# Shaping a minibinder against DNA-deoxyinosine glycosylase

The target is DNA-deoxyinosine glycosylase: MTRKRSFDPVVDENTRLLILGSLPGEVSLMQSQYYANPKNRFWQLVSPLVGTDLSALPYPDRLPILLANGIGLWDVVAEAHREGSLDSKIRDHAHNDLVGLIAGLPRLAAIAFNGGTAARLGLKALADRANRYRIVRLPSSSPAYTLAYADKLRAWEDLKQYLRTDAAHPQ

The starting binder is a 64-residue miniprotein: SQHERDEAFLAEFRRLSREVLREGRRLGDEEGLERLEDYTASDDMSDFYAGMRWVQEYLRRLRQ

Predicted complex (target, then binder):
């Protein structure tokens, strides 16, 4: 039986939007990369937020671009037993210290959950601290999610409102 | 190619999953809808293969 561990958070002092999954899938764990399965729509869905097709870039180039645009990544579950990648198979889990992480992020405005399990577990872990942030429940980036891609994209594009700088230049 | 076969599989899995979603809502089957969410929010092809078998069986039972 294998214990599975989530990755270190990808954040910095400028992070304005934190996107949280539940626990990385098996392809991601194997490659030690967030959303590594090429069929997962995550990288396509976040690309409009940063104005660049991230899916066309090597993975090491993607994370600095997210950070430069105020986007951070983590997962709610730190460690668990799991067969496969189904969230319902997560057993004997420990949660990441979300409260501790967000306390160190002075510019954080919004927390977005990628999928229903992440939202359920993450909101439980945040408890009343969630009231300090804009909370977004995203339709899952899974290629199998039932919502049409255009509707998914619309929901994810709405995250851009949390990335605006205060003194924006006229366009 | 394997990519083309995977995309065709996923298209069919999504199609059947939408039917299960529609039927589960009509029937008030909260447990079934939770199982469907679990499969369709997964990240791995092995889970989608298991999910396909599950949605096919779900729909087969409705015809009884």
């Amino acid at each position: 039986m294998t214990r599975k561990r989530s990755f270190d958070p990808v954040v910095d002092e400028n992070t304005r939007l934190l996107i949280l999954g539940s626990l990385p899938g098996e392809v991601s764990l194997m490659q030690s990369q967030y959303y590594a399965n090429p069929k997962n729509r995550f990288w396509q869905l976040v690309s409009p937020l940063v104005g660049t097709d991230l899916s066309a870039l090597p993975y090491p180039d993607r994370l600095p671009i997210l950070l430069a645009n105020g986007i951070g990544l983590w997962d709610v579950v730190a460690e668990a037993h799991r067969e496969g990648s189904l969230d319902s198979k997560i057993r004997d889990h420990a949660h990441n210290d979300l409260v501790g992480l967000i306390a160190g992020l002075p510019r954080l405005a919004a927390i977005a959950f990628n999928g229903g399990t992440a939202a359920r577990l993450g909101l439980k872990a945040l408890a009343d601290r969630a009231n300090r942030y804009r909370i977004v429940r995203l339709p899952s980036s899974s290629p199998a999610y039932t919502l049409a891609y255009a509707d998914k994209l619309r929901a994810w594009e709405d995250l851009k409102q949390y990335l605006r700088t205060d003194a924006a230049h006229p366009q | 190619s394997q990519h083309e076969r995977d995309e065709a599989f996923l298209a069919e899995f999504r199609r059947l999953s939408r039917e299960v979603l529609r039927e589960g809502r009509r029937l008030g089957d909260e447990e079934g809808l939770e199982r469907l969410e679990d499969y369709t929010a997964s990240d791995d092809m092995s889970d989608f293969y298991a999910g396909m078998r599950w949605v096919q069986e779900y729909l087969r039972r409705l015809r009884q």

All structures and binding effects here are computed predictions, not measurements.

## The second helix and the loop that follows

The first step mutates the binder's Thr40 to Ser, and the predicted effect on binding is unfavorable. Both residues use their backbone to hydrogen-bond with the target's Ser142 and Tyr145. Serine packs on Tyr145 but gives up threonine's packing on Ala144 and Thr146, so the missing methyl group probably matters.

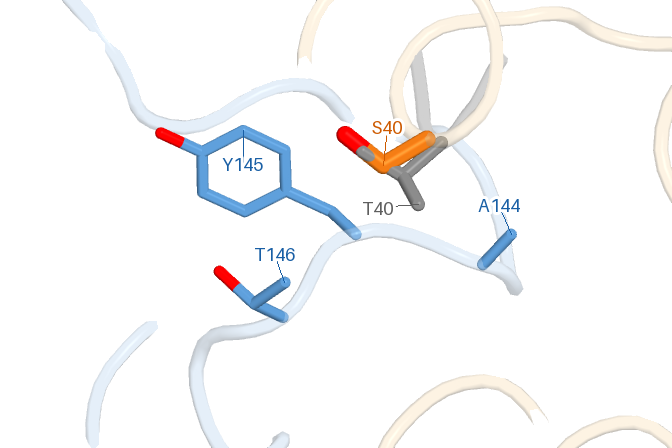
Thr40 to Ser beside Ala144, Tyr145 and Thr146, with the old side chain gray, the new one orange and target residues blue. Throughout, dashed lines are the polar contacts of just the one model drawn; the discussion ignores those that don't recur across predictions.

With Glu37 to Ile, modelled engagement of the target falls sharply. This second-helix glutamate only grazes the target's Gly116 and Tyr145, yet the variant has no reliable docking position. Such light contacts do not explain the drop.

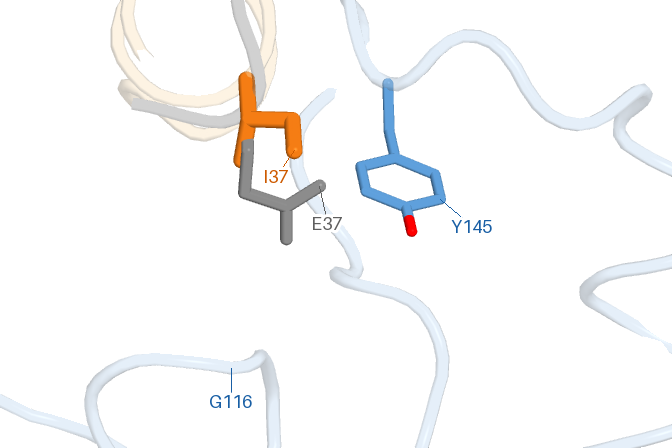
Glu37 to Ile near the target's Gly116 and Tyr145.

Asp44 to Leu, in the binder's loop, is predicted to be far weaker than the baseline. Aspartate rests against the target's Glu26 and Ser85 and hydrogen-bonds to the serine. Leucine's side chain cannot make that bond, which may be why no convincing complex emerges.

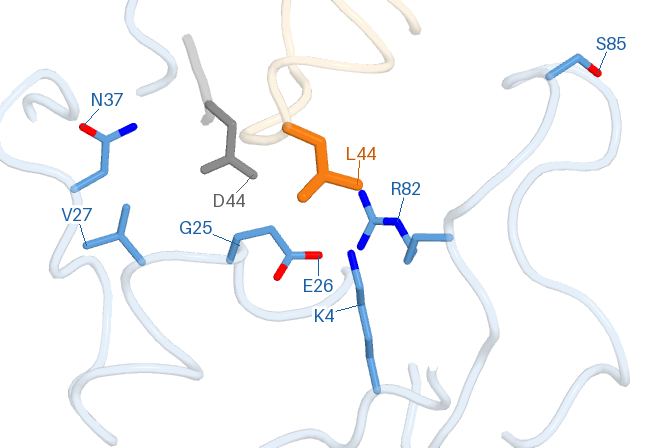
Asp44 to Leu among target residues including Lys4, Glu26 and Ser85.

With Ala41 to Tyr installed, the design is expected to be a much poorer binder. Alanine, on the second helix, lightly brushes the target's Ser140 and Ser142. The variant cannot be placed with confidence, suggesting too little room for an aromatic ring.

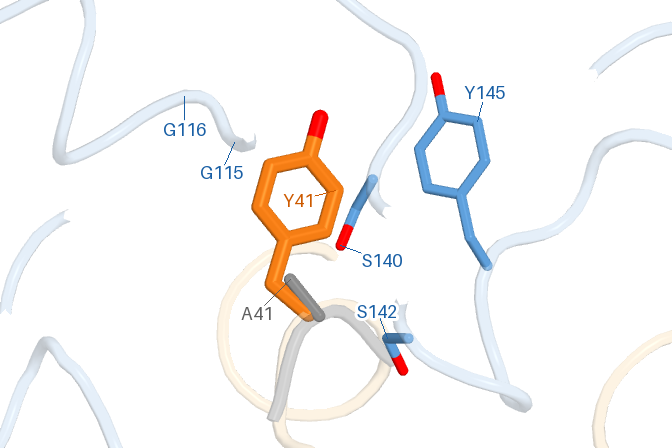
Ala41 to Tyr near the target's Gly115, Ser140 and Ser142.

Back in the loop, Asp43 to Tyr brings a loss of predicted affinity. Aspartate hydrogen-bonds to the target's Asn40, and its backbone to Asn37. Tyrosine instead packs on the target's Gly25 and Tyr35, while the binder's Asp47 loses its bond to the target's Leu86 backbone. The new packing seems a poor trade for those polar links.

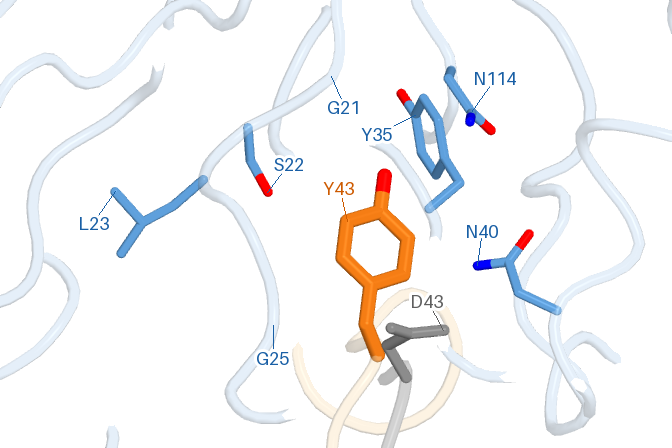
Asp43 to Tyr near the target's Gly25, Tyr35 and Asn40.

## Around the target's Pro143, Ala144 and Lys39

The computed effect of Phe13 to Trp is strongly unfavorable. Phenylalanine reaches from the first helix to lie against the target's Ala144. Tryptophan yields no dependable pose, perhaps because its larger ring does not fit the same space.

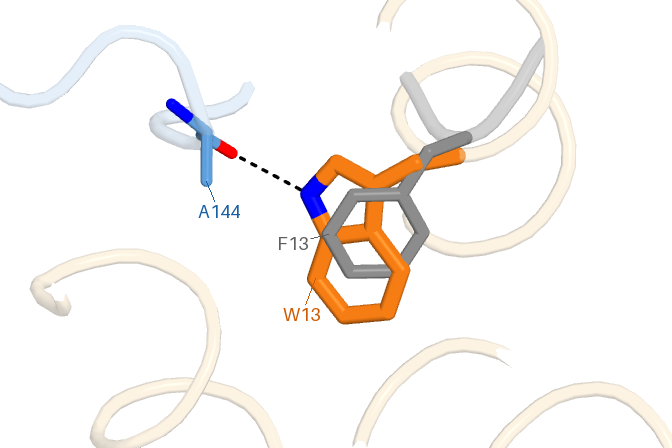
Phe13 to Trp beside the target's Ala144.

Predicted engagement wanes severely with Phe48 to Arg. This third-helix ring covers the target's Pro143 and Ala144, both nonpolar. Arginine probably suits that surface badly, and the model finds no trustworthy way to dock it.

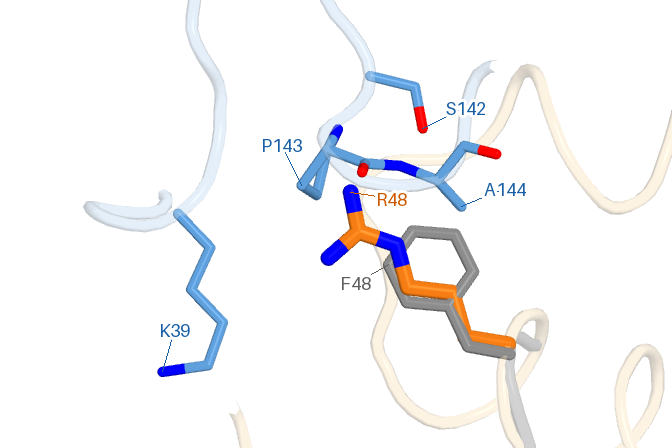
Phe48 to Arg, laid onto the baseline pose, near the target's Lys39, Pro143 and Ala144.

His3 to Asn is about equivalent to the baseline in predicted binding, so histidine stays. Both side chains, near the start of the first helix, only skim the target's Lys39. Exchanging one largely neutral polar group for another appears to change little.

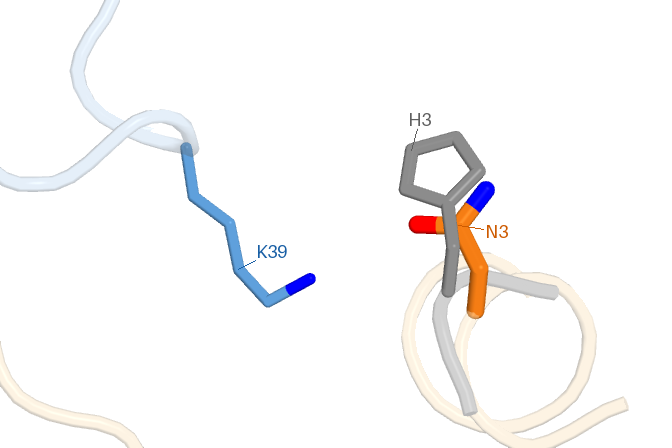
His3 to Asn near the target's Lys39.

With Leu10 to Ala in place, the model expects a far inferior binder. Leucine, on the first helix, packs against the target's Pro143. Alanine likely falls short of the proline, and the variant's placement becomes uncertain.

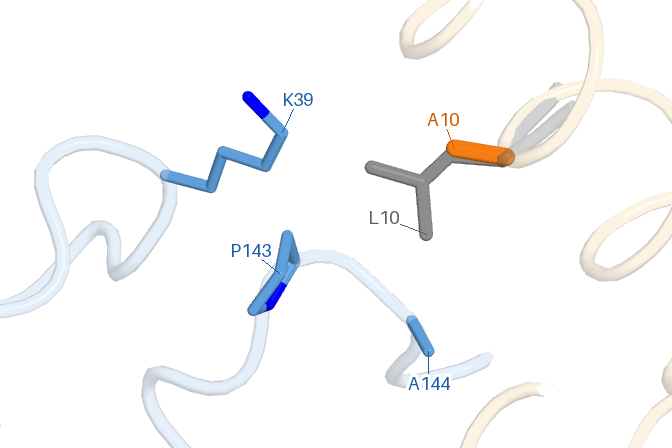
Leu10 to Ala, laid onto the baseline pose, near the target's Lys39, Pro143 and Ala144.

## The loop beside the target's Glu26

Asp44 to Lys lowers predicted affinity. A positive charge beside the target's Glu26 sounds attractive, but lysine only packs there and loses the hydrogen bond to Ser85. The binder also shifts: its His3, Glu7 and Leu10 engage the target's Lys39, while its Asp6 loses a salt bridge to that lysine and its Asp38 leaves the target's Leu86. Together with the leucine result, this suggests that a short hydrogen-bond acceptor helps seat the loop.

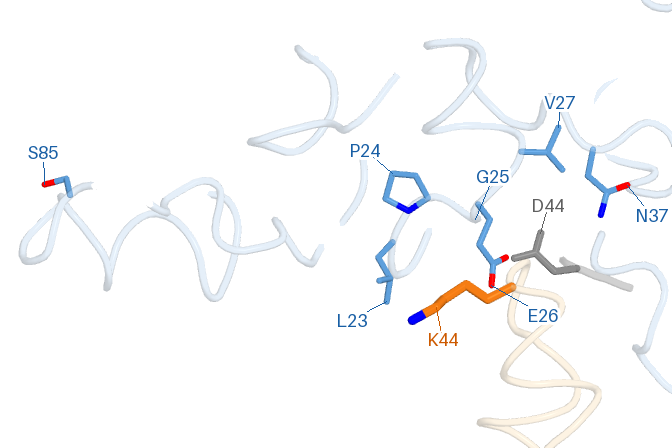
Asp44 to Lys near the target's Gly25, Glu26 and Ser85.

## The aromatic rings facing Ala144

For Phe13 to Thr, the predicted effect is highly unfavorable. The ring that lay on the target's Ala144 gives way to a small, partly polar group, and no clear binding mode remains. Since tryptophan also fares badly, the position seems sensitive to size in both directions.

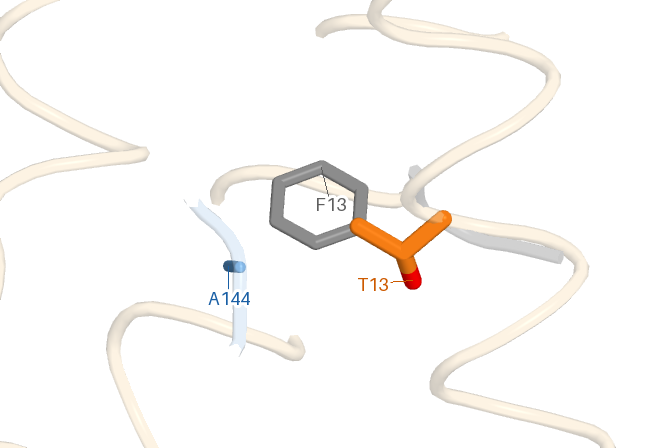
Phe13 to Thr, laid onto the baseline pose, beside the target's Ala144.

Modelled engagement drops steeply with Phe48 to Lys. Like arginine, lysine replaces the flat ring over the target's Pro143 and Ala144 with a flexible, charged chain, and it too leaves the docking unresolved.

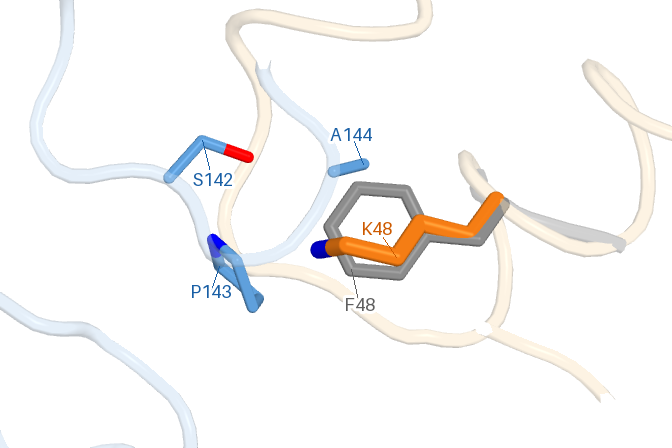
Phe48 to Lys, laid onto the baseline pose, near the target's Ser142, Pro143 and Ala144.

Against the baseline, Phe48 to Ala is computed to be much weaker. Alanine keeps no consistent contact with the target, and the binder's Asp47 loses its hydrogen bonds to the target's Ser85 and Leu86 backbone. Gains elsewhere, including packing on the target's Tyr145, do not compensate. Alanine is uncharged, so losing the ring itself is the likely problem common to all the position 48 variants.

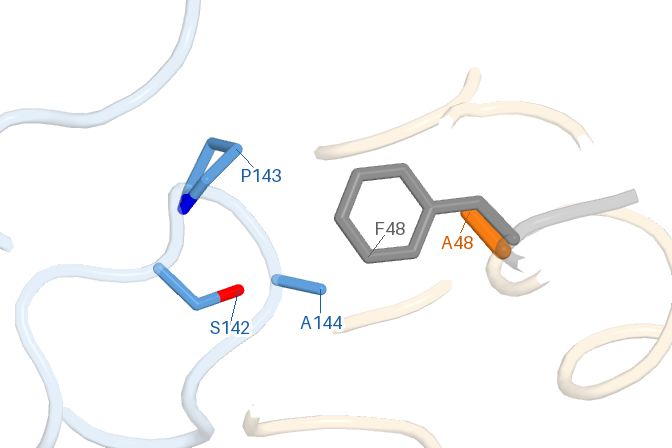
Phe48 to Ala near the target's Ser142, Pro143 and Ala144.

## Near the target's Gly116 and Lys39

Carrying Glu37 to Arg, the design is predicted to be an inferior binder. Glutamate's light touch on the target's Gly116 and Tyr145 gives way to no lasting contact, and the binder's Asp47 again loses its bonds to the target's backbone. Isoleucine and arginine both remove a negative charge, which may matter, though these contacts do not show why.

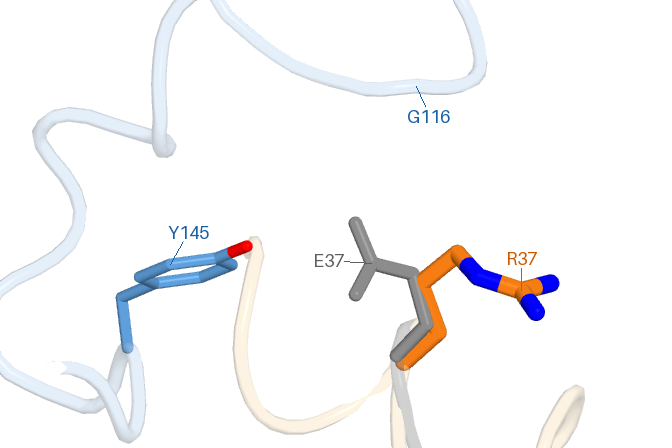
Glu37 to Arg near the target's Gly116 and Tyr145.

His3 to Asp gives a gain in predicted affinity and joins the baseline. Where histidine only skims the target's Lys39, aspartate forms a salt bridge with it. The similarly sized asparagine makes no real difference, which points to charge as the cause. Elsewhere, the binder's Arg14 moves away from the target's like-charged Arg41, though the binder also gives up Thr40's packing on the target's Ala144 and Asp47's bond to its Ser85.

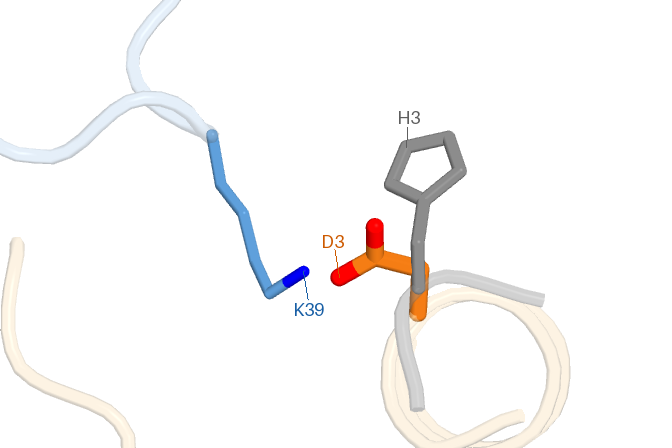
His3 to Asp near the target's Lys39.

## Along the first helix

On this baseline, Arg14 to Tyr has a strongly unfavorable computed effect. Arginine hydrogen-bonds to the backbone of the target's Pro143 and packs on Ala144. The stiffer tyrosine probably cannot do both, and the resulting complex is unreliable.

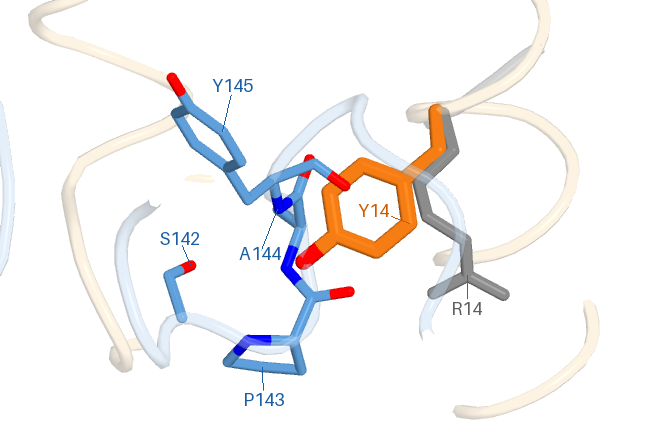
Arg14 to Tyr, laid onto the baseline pose, near the target's Pro143, Ala144 and Tyr145.

Predicted engagement weakens with Phe13 to Ile. Isoleucine hardly reaches the target's Ala144. Among other rearrangements, the binder's Glu7 replaces Asp6 in pairing with the target's Lys39, and the binder's Arg35 pairs with the target's Asp87. Neither offsets the loss, so hydrophobicity without phenylalanine's shape seems insufficient.

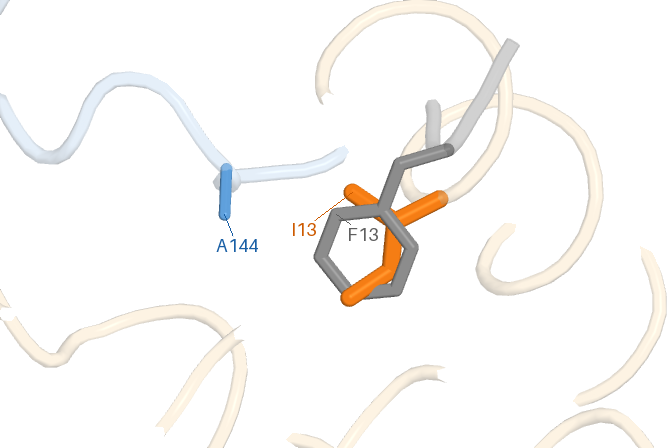
Phe13 to Ile beside the target's Ala144.

Leu10 to Val is modelled as far weaker than the baseline. Like alanine, valine is shorter than the leucine that meets the target's Pro143, and it also gives no credible pose. Reach may be what counts, although valine is also less comfortable in a helix.

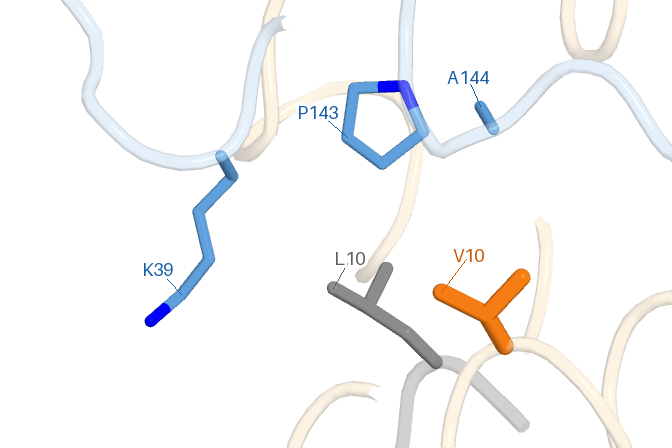
Leu10 to Val near the target's Lys39, Pro143 and Ala144.

## The target's Gly115 to Thr117

With Ala41 to Asp installed, the design is predicted to be a superior binder, and the mutation is kept. Alanine only brushes the target's Ser140 and Ser142. Aspartate packs on Gly115, Thr117 and Ser140, and hydrogen-bonds to the backbone of Gly116 and Thr117 and to the threonine's side chain. Backbone NH groups are good partners for a compact carboxylate, which may explain the contrast with bulky tyrosine. Meanwhile, the binder's Glu7 takes over Asp6's salt bridge to the target's Lys39.

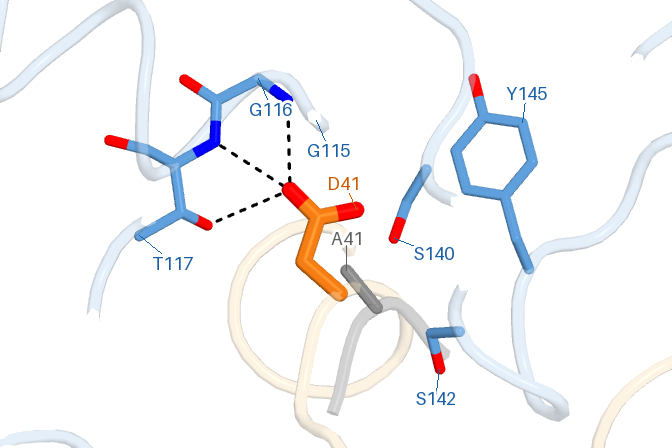
Ala41 to Asp near the target's Gly115, Gly116, Thr117 and Ser140.

## What the target wants

The best design carries His3 to Asp and Ala41 to Asp, and is predicted to bind far better than the start, with a confidently modelled interface.

Its sequence is: SQDERDEAFLAEFRRLSREVLREGRRLGDEEGLERLEDYTDSDDMSDFYAGMRWVQEYLRRLRQ

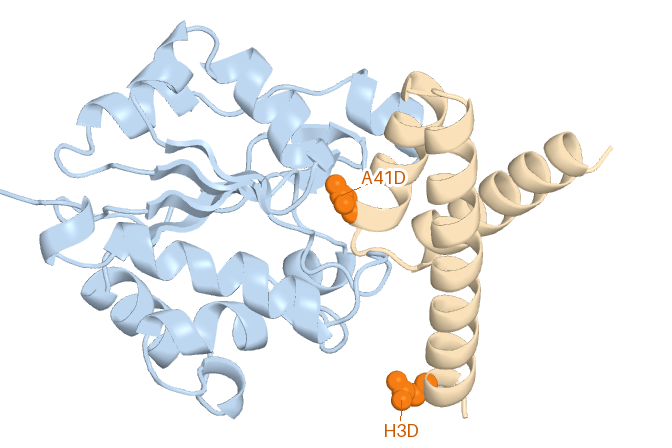
The final complex, with the target pale blue, the binder pale orange and the side chains that differ from the start as orange spheres.

The predictions favor well-fitted nonpolar cover for the target's Pro143 and Ala144. That means phenylalanine at binder positions 13 and 48, with Arg14 bonding to the backbone alongside. Leucine is also preferred at 10 and threonine at 40, although neither keeps its original packing in the final model.

Around that patch, they favor acidic side chains. The binder's Asp3 and Glu7 pair with the target's Lys39, its Asp41 bonds to the target's Gly116 and Thr117, and its Asp43 to Asn37 and Asn40. The final model also pairs the binder's Asp44 with the target's Lys4, Asp47 with Lys89, and Glu34, Glu37 and Asp38 with Arg120. That last cluster may explain the earlier preference for glutamate at 37.

The predictions argue against shrinking binder positions 10, 13 or 48, enlarging the ring at 13, putting tyrosine at 14, 41 or 43, or swapping the acids at 37 and 44 for hydrophobic or positive side chains. They favor keeping the nonpolar patch intact and adding a short acid where a lysine or open backbone on the target is within reach.